The target is methyltransferase-like protein 21D from Mortierellaceae.

Target sequence: MDHIDLSSREYDFNKSSIEPLEIYEDPSGLFSTSSTSKRTLNILELGSGTGLVGLAIARMLSAAGVIARIVLTDKANVLPLLQRNMEKNHARGVELEARVLDWEAVSGIKAKATEKASNDSEEAKTSSIEAVSATGTESTAATQPVTTIAAPSTDDLVSTEWDLVILSDCIWFPALYAPLTGTLTRLLKPGSTSQLIVAFEKRNFSEEMEFFAALGKSFTFRDVKPEEQDPNYQSDDIFLFLCQRRP

Starting nanobody, numbered sequentially along the chain: QVQLVESGGGLAKPGGSLRLSCVATGTIDSILYAGWYRQAPGKDRELVAEIFSSGSTKYADSVKGRFTISRDDAKNAVYLQMSDLKSEDTAVYYCNIFALVREGGETTLGYYWGQGTRVTVSS

Co-folded model of the target and the binder:
């Protein structure tokens, strides 16, 4: 499960992420704009996980003769798996790179779960204060440094004019909606021609709608209709949106 | 502002039929998903039926073969045809819609619940 080999014909990557195939099979609409080099597409994927979607897109672009650079990103703890899968799934004409990209670091916004944990830590500190003479846990709780491993610099990723940003199956945790939305608004700037693709699997609509309400403040949406999709790669629980940054 | 206007609930006899309607008001561009849920007294809300933009439908096992969800996109309406009603179908029924909404030439996503319509099946 945590290892993917796209060279095997038995694995069908398109079952979980259908619309990128159809979007890339019409490059004149999505990628025909404005580049004077007429050439390398710059593509960024957020929350790549195993790399399933990004690597499948690389394979499709290669088969279509499209020259591209795809940067696959996730948190540091995911990168070894992502790197391993990327090394097994080369695509001619497509440059692949795995990078750490931390949404809290890029956005400057902390996750709400991190805020709850911080509040819980304050409650623990308060309890430790009440028990300081009894346990000494105050020095552990109060002096235990938060090991802040700064994410590697992503200034180059934020400054890049991306043709396409991909977000697939990344809205699991409401605590991360603000950092994720903040990251997207930094990556796709007002007035940009960049496209954002969001592939979303329905699990808990009331929570997931909080994300879309927040994103909608900065982005417009277009549904990719079922007739625009490959019928062999659709799922009723998966929605696909093309999004553009509002002026 | 989008609102869901539900109708069609009421009293039915066992073996009878009712048709619930849910009409979305406002500037709906397209309904992406709609569902009917129900909540019996003292129980958790449960999914009854769903319909997707593809036209595909899903049903809870307890209503499969007796209930039919449908949609009319021209009217921004979602329906639940209930047949062969049983006492255990007694509940408040809620419409739920996920939709693209157009305001001022821009699109956004909206997620809406109806107020509920009561269905009572009395033996």
């Amino acid at each position: 499960m945590d290892h993917i080999d796209l060279s095997s014909r038995e694995y069908d990557f398109n079952k979980s992420s259908i619309e990128p195939l159809e979007i890339y099979e019409d490059p004149s609409g999505l990628f025909s704009t404005s580049s004077t080099s007429k050439r390398t597409l710059n593509i960024l994927e957020l929350g790549s996980g195993t790399g399933l979607v990004g690597l499948a897109i690389a394979r499709m672009l290669s088969a279509a003769g499209v020259i591209a650079r795809i940067v696959l990103t996730d948190k540091a703890n995911v990168l070894p798996l992502l790197q391993r899968n990327m090394e097994k799934n080369h695509a001619r004409g497509v440059e692949l790179e795995a990078r750490v990209l931390d949404w809290e670091a890029v956005s400057g916004i902390k996750a709400k779960a991190t805020e709850k944990a911080s509040n819980d830590s304050e409650e623990a500190k308060t309890s430790s204060i009440e028990a300081v003479s009894a346990t000494g846990t105050e020095s552990t709780a109060a002096t235990q440094p938060v090991t802040t491993i700064a994410a590697p610099s992503t200034d180059d990723l934020v400054s890049t004019e991306w043709d396409l940003v991909i977000l697939s199956d990344c809205i699991w945790f409401p605590a991360l909606y603000a950092p994720l939305t903040g990251t997207l608004t930094r990556l796709l700037k007002p007035g940009s021609t960049s496209q954002l693709i969001v592939a979303f699997e329905k699990r808990n609509f009331s929570e997931e709608m909080e994300f879309f309400a927040a994103l909608g403040k900065s982005f417009t949406f277009r549904d990719v209709k079922p007739e625009e999709q490959d019928p062999n790669y659709q799922s009723d629980d998966i929605f696909l949106f093309l999004c553009q940054r509002r002026p | 502002q989008v609102q869901l206007v539900e109708s069609g609930g009421g009293l039915a006899k066992p073996g009878g039929s009712l048709r619930l309607s849910c009409v979305a008001t406002g500037t709906i561009d397209s309904i992406l998903y709609a569902g009917w849920y129900r909540q019996a007294p003292g129980k958790d809300r449960e999914l009854v039926a769903e319909i997707f933009s593809s036209g595909s439908t899903k049903y809870a096992d307890s209503v499969k073969g007796r209930f039919t969800i449908s949609r009319d996109d021209a009217k921004n309406a979602v329906y639940l045809q209930m047949s062969d009603l049983k006492s255990e179908d007694t509940a408040v029924y809620y419409c739920n819609i996920f939709a693209l909404v157009r305001e001022g030439g821009e699109t956004t996503l909206g997620y809406y619940w109806g107020q509920g319509t009561r269905v009572t099946v009395s033996s």

All structures and binding effects here are computed, and only experiments could confirm them.

## Candidate 1: Leu32

Honestly, the mutant with glycine in place of the binder's Leu32 looks like a big step backward in predicted binding. This CDR1 leucine lies against the target's strand residues Asp223, Phe239 and Phe241, and without it no reliable pose emerges. Its nonpolar bulk probably helps seat the loop.

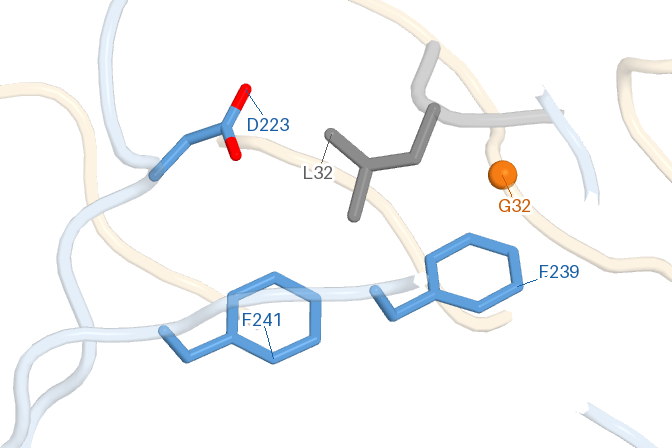
Glycine in place of Leu32 near target Asp223, Phe239 and Phe241, with the old side chain gray, the new residue orange and the target blue. Throughout, dashed lines are the polar contacts of just the one model drawn; the discussion ignores those that don't recur across predictions.

## Candidate 2: Leu109

Introducing aspartate in place of Leu109, in CDR3, sharply lowers predicted affinity. The leucine nestles among the target's Phe212, Phe221 and Phe241, whereas the variant cannot be placed with confidence. Burying a carboxylate among those rings would presumably be costly.

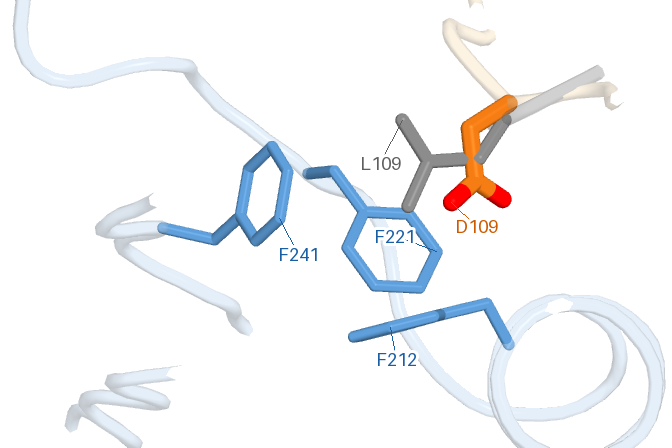
Aspartate in place of Leu109, laid onto the earlier pose beside target Phe212, Phe221 and Phe241.

## Candidate 3: Leu109

Note on proline in place of Leu109: predicted binding goes up. Proline keeps the leucine's aromatic partners and adds the target's Met209. The binder's Ser30 gains a hydrogen bond to target Asp223, and its Leu100 reaches target Arg222 and Phe241. A nonpolar ring that also stiffens the loop seems to suit this pocket. This becomes the running best.

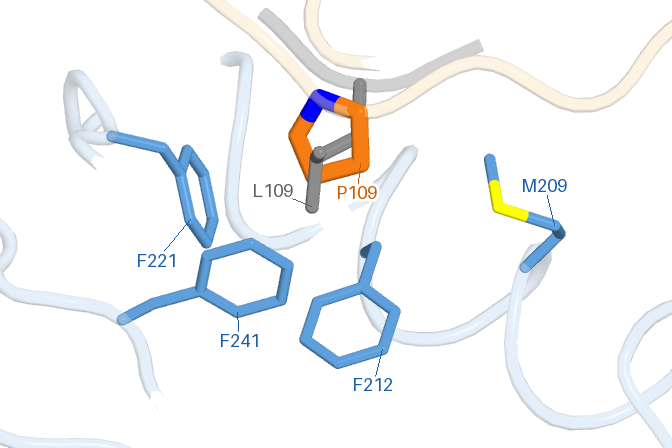
Proline in place of Leu109, with target Met209, Phe212, Phe221 and Phe241.

## Candidate 4: Tyr111

With asparagine in place of Tyr111, the model suggests a step backward. This CDR3 tyrosine rests on the target helix at Phe205, Ser206 and Met209. Asparagine lets go of Ser206, and the binder's Ser30 loses its hydrogen bond. The shorter side chain may cover the helix less well.

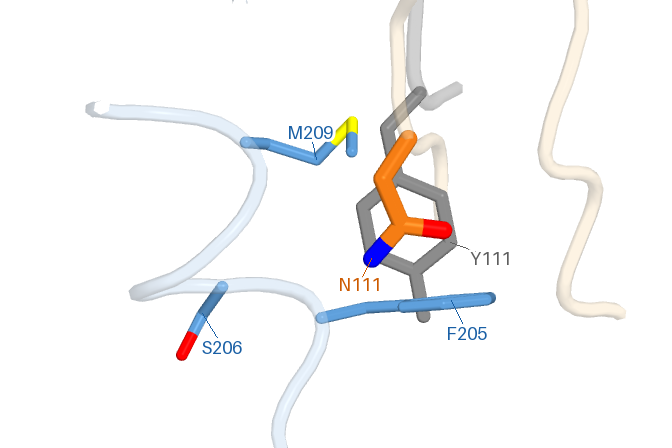
Asparagine in place of Tyr111, with target Phe205, Ser206 and Met209.

## Candidate 5: Phe98

Introducing isoleucine in place of Phe98 lowers predicted affinity. The CDR3 ring touches the target's Phe200, Phe205, Met209, Phe239 and Phe241, while isoleucine reaches only Phe205 and Met209. The binder's Ser30, Leu32 and Leu100 also shed contacts, so the branched side chain may fit awkwardly and unsettle its surroundings.

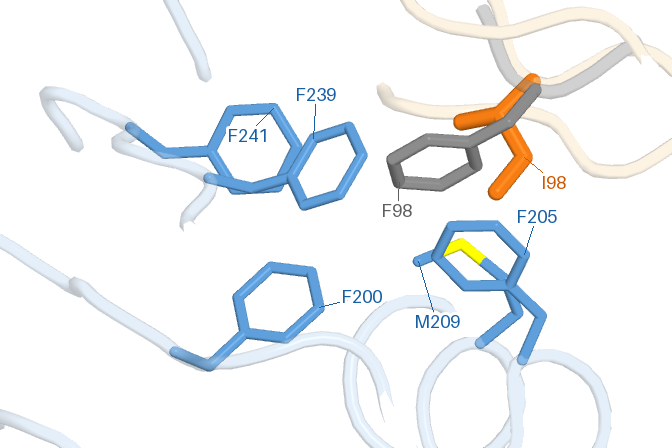
Isoleucine in place of Phe98, with target Phe200, Phe205, Met209, Phe239 and Phe241.

## Candidate 6: Phe52

Note on aspartate in place of Phe52: predicted binding falls steeply. The CDR2 phenylalanine leans on the target's Asp236, while aspartate only grazes it and Phe239. CDR3 picks up contacts, but the binder's Leu32 and Tyr33 come off Phe239. The likely trouble is trading a packing surface for negative charge beside an acidic loop.

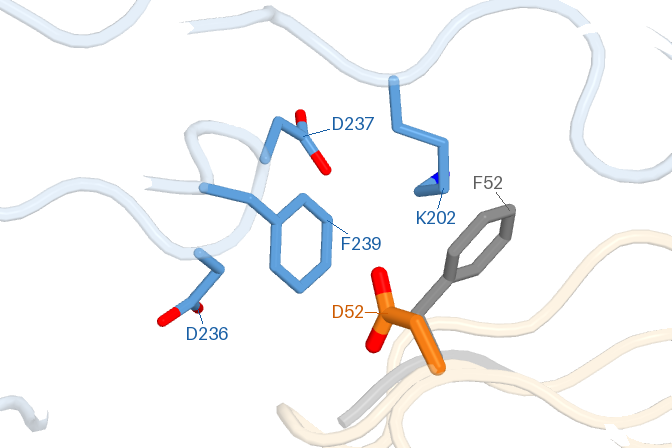
Aspartate in place of Phe52, with the old binder laid onto the new pose near target Lys202, Asp236, Asp237 and Phe239.

## Candidate 7: Ser30, Glu50 and Phe52

The mutant with lysine in place of Ser30, aspartate in place of Glu50 and arginine in place of Phe52 looks like a step backward in the prediction. Lys30 forms a salt bridge with target Asp223. Arg52 forms another with target Asp237 and hydrogen-bonds to the Asp236 backbone, but sits near the positive Lys202. The shorter Asp50 gives up the glutamate's salt bridge to that lysine, and the binder's Ser54 loses its hydrogen bond to Asp236. No single substitution can be blamed.

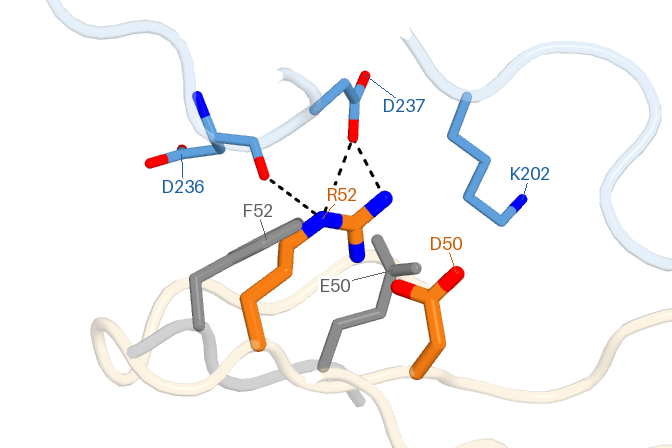
Arginine in place of Phe52 and aspartate in place of Glu50, with target Lys202, Asp236 and Asp237.

## Candidate 8: Ser30

Introducing aspartate in place of Ser30 leaves predicted affinity about the same. The CDR1 serine's hydrogen bond to target Asp223 gives way to a contact between like charges. That sounds unfavorable, and the contacts don't explain why it is tolerated. Ser30 stays.

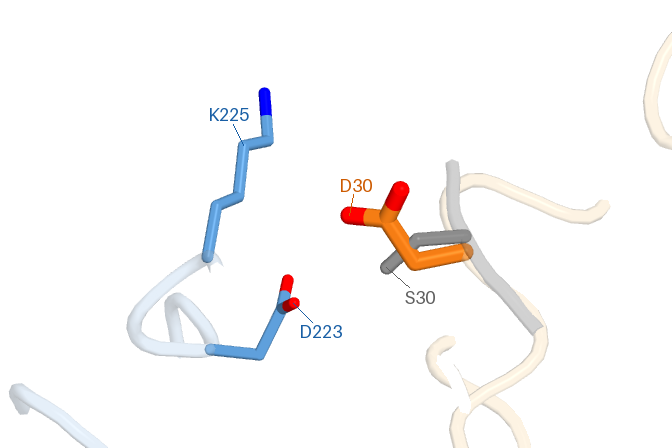
Aspartate in place of Ser30, with target Asp223 and Lys225.

## Candidate 9: Ser30

Note on glycine in place of Ser30: predicted binding stays put. Glycine makes no lasting contact with the target, so the serine's bond to Asp223 apparently contributes little. Its loss in earlier candidates was probably incidental. The running best is unchanged.

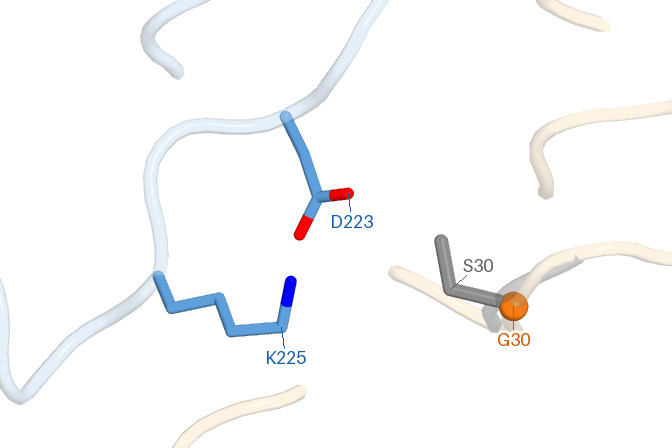
Glycine in place of Ser30, with target Asp223 and Lys225.

## Candidate 10: Tyr33, Lys58 and Glu106

Honestly, the mutant with leucine in place of Tyr33, arginine in place of Lys58 and tyrosine in place of Glu106 looks like a large predicted improvement. Leu33 in CDR1 still meets target Lys202, Phe205 and Phe239, and Arg58 in CDR2 preserves the salt bridge to Asp237.

In CDR3, Tyr106 gives up a salt bridge to target Arg246 but stays against it and Thr220, and extends to Pro247. The binder's Thr107 gains a backbone hydrogen bond to Thr220, while its Tyr111 slips off Ser206. This candidate cannot apportion the credit, and all three substitutions enter the running best.

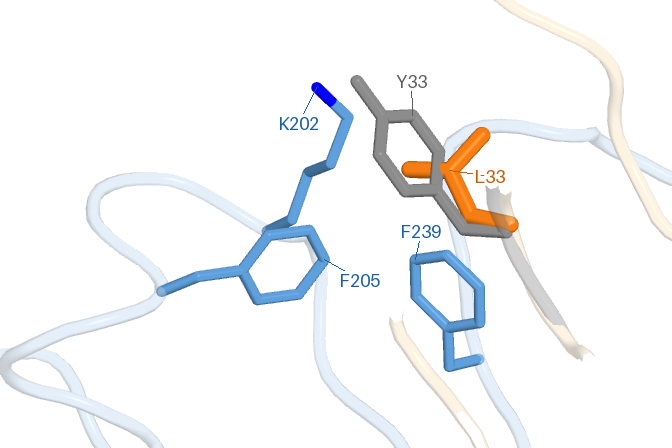
Leucine in place of Tyr33, with target Lys202, Phe205 and Phe239.

## Candidate 11: Tyr111

Introducing tryptophan in place of Tyr111 keeps predicted affinity roughly level. The larger ring holds target Phe205 and Met209 and recovers Ser206, but the binder's Leu33 loses Lys202 and Phe205. These changes may cancel, and tyrosine stays.

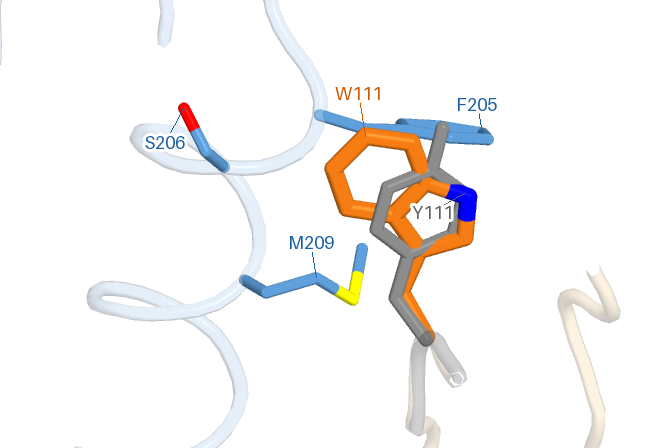
Tryptophan in place of Tyr111, with target Phe205, Ser206 and Met209.

## Candidate 12: Tyr111

Note on glutamate in place of Tyr111: predicted binding hardly moves. Glutamate also lies against target Phe205 and Met209, with some reshuffling elsewhere, so a ring appears unnecessary. Its longer chain might serve where asparagine's did not, though asparagine was tried in an earlier background. Tyrosine is again retained.

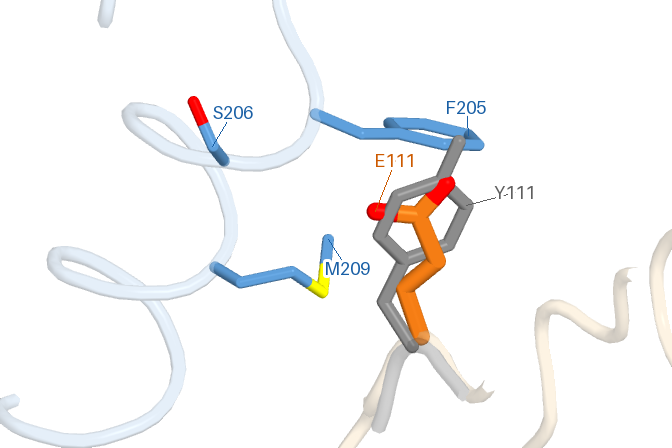
Glutamate in place of Tyr111, with target Phe205, Ser206 and Met209.

## Candidate 13: Phe98

With glycine in place of Phe98, the prediction looks like an improvement. Glycine abandons the ring's extensive packing and merely brushes target Phe205 and Met209. The binder's Leu32 gains Met209 and its Tyr111 regains Ser206, but Leu32 and Leu33 leave Phe239, and Leu100 leaves Phe241.

The contacts don't readily explain the gain. Glycine may let the loops settle in a way isoleucine could not, although the background has also changed. This is the new running best.

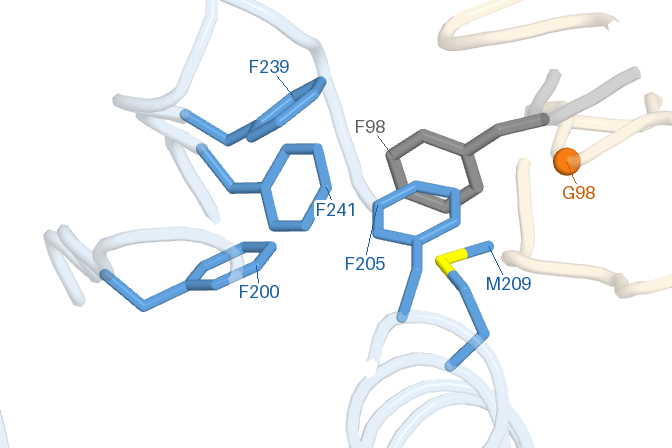
Glycine in place of Phe98, with target Phe200, Phe205, Met209, Phe239 and Phe241.

## Candidate 14: Tyr106

Introducing glutamate in place of Tyr106 lowers predicted affinity. This reversion restores the salt bridge to target Arg246, and the binder's Thr107 and Thr108 hydrogen-bond to that arginine too. However, position 106 loses target Pro247, Thr107 loses its bond to Thr220, and Thr108 leaves Gly216. Tyrosine thus earns its place in this background, probably because broad packing outweighs an exposed ion pair.

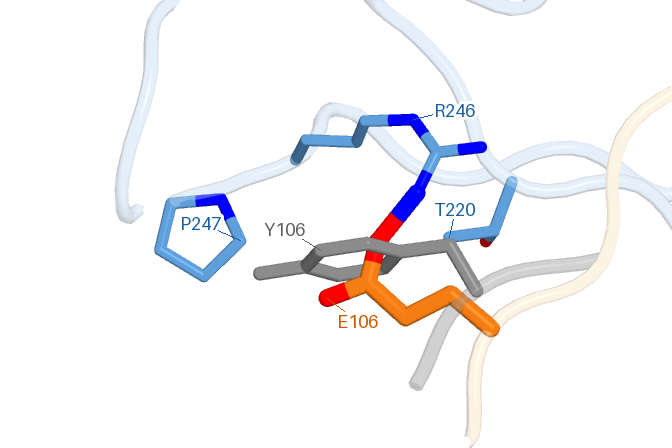
Glutamate in place of Tyr106, with target Thr220, Arg246 and Pro247.

## Candidate 15: Ile28, Ser30 and Ser54

Note on valine in place of Ile28, glutamate in place of Ser30 and aspartate in place of Ser54: predicted binding drops sharply. No dependable pose remains. Ile28 has no stable target contact, and position 30 tolerated an acid earlier. Suspicion therefore falls on Asp54, which replaces a hydrogen bond to target Asp236 with likely repulsion, but it was never tried alone.

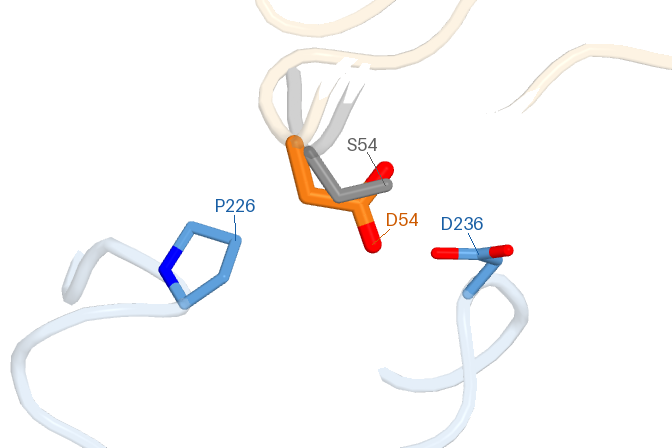
Aspartate in place of Ser54, laid onto the earlier pose beside target Pro226 and Asp236.

## What this target wants

The best design overall is candidate 13, carrying Leu33, Arg58, Gly98, Tyr106 and Pro109. It has a confidently modelled interface and is predicted to bind far better than the starting nanobody.

Final sequence: QVQLVESGGGLAKPGGSLRLSCVATGTIDSILLAGWYRQAPGKDRELVAEIFSSGSTRYADSVKGRFTISRDDAKNAVYLQMSDLKSEDTAVYYCNIGALVREGGYTTPGYYWGQGTRVTVSS

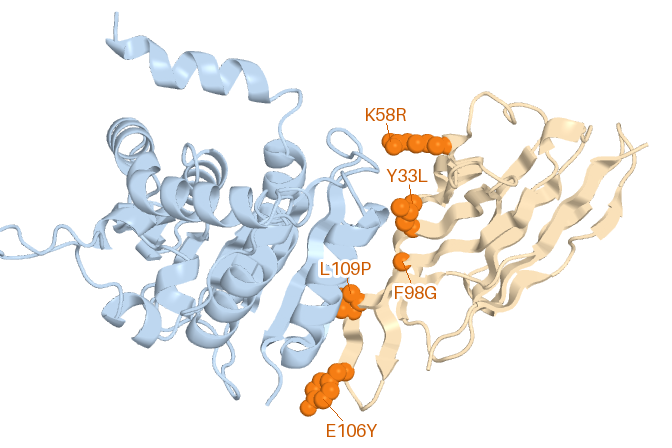
The final complex, with the target pale blue, the binder pale orange and side chains that differ from the start as orange spheres.

The predictions favor nonpolar cover for the target's aromatic patch: binder Pro109 against Phe212 and Phe221, and Leu32 against Met209 and Phe241. Leu33 and Leu100 pack alongside, though neither was tested alone. Tyr106 is preferred to glutamate over target Arg246 and Pro247, and the binder's Thr107 pairs its backbone with the target strand at Phe221.

At the target's acidic Asp236 and Asp237, the favored design keeps Phe52 for packing, Ser54 and Ser56 for hydrogen bonds, and a positive charge at 58. Binder position 30 is permissive, 111 accepts several longer side chains, and 98 does best as glycine in the final background.

The predictions argue against glycine at 32, isoleucine at 98, asparagine at 111, and aspartate at 109, 52 and possibly 54. They give little reason to add salt bridges at the expense of packing.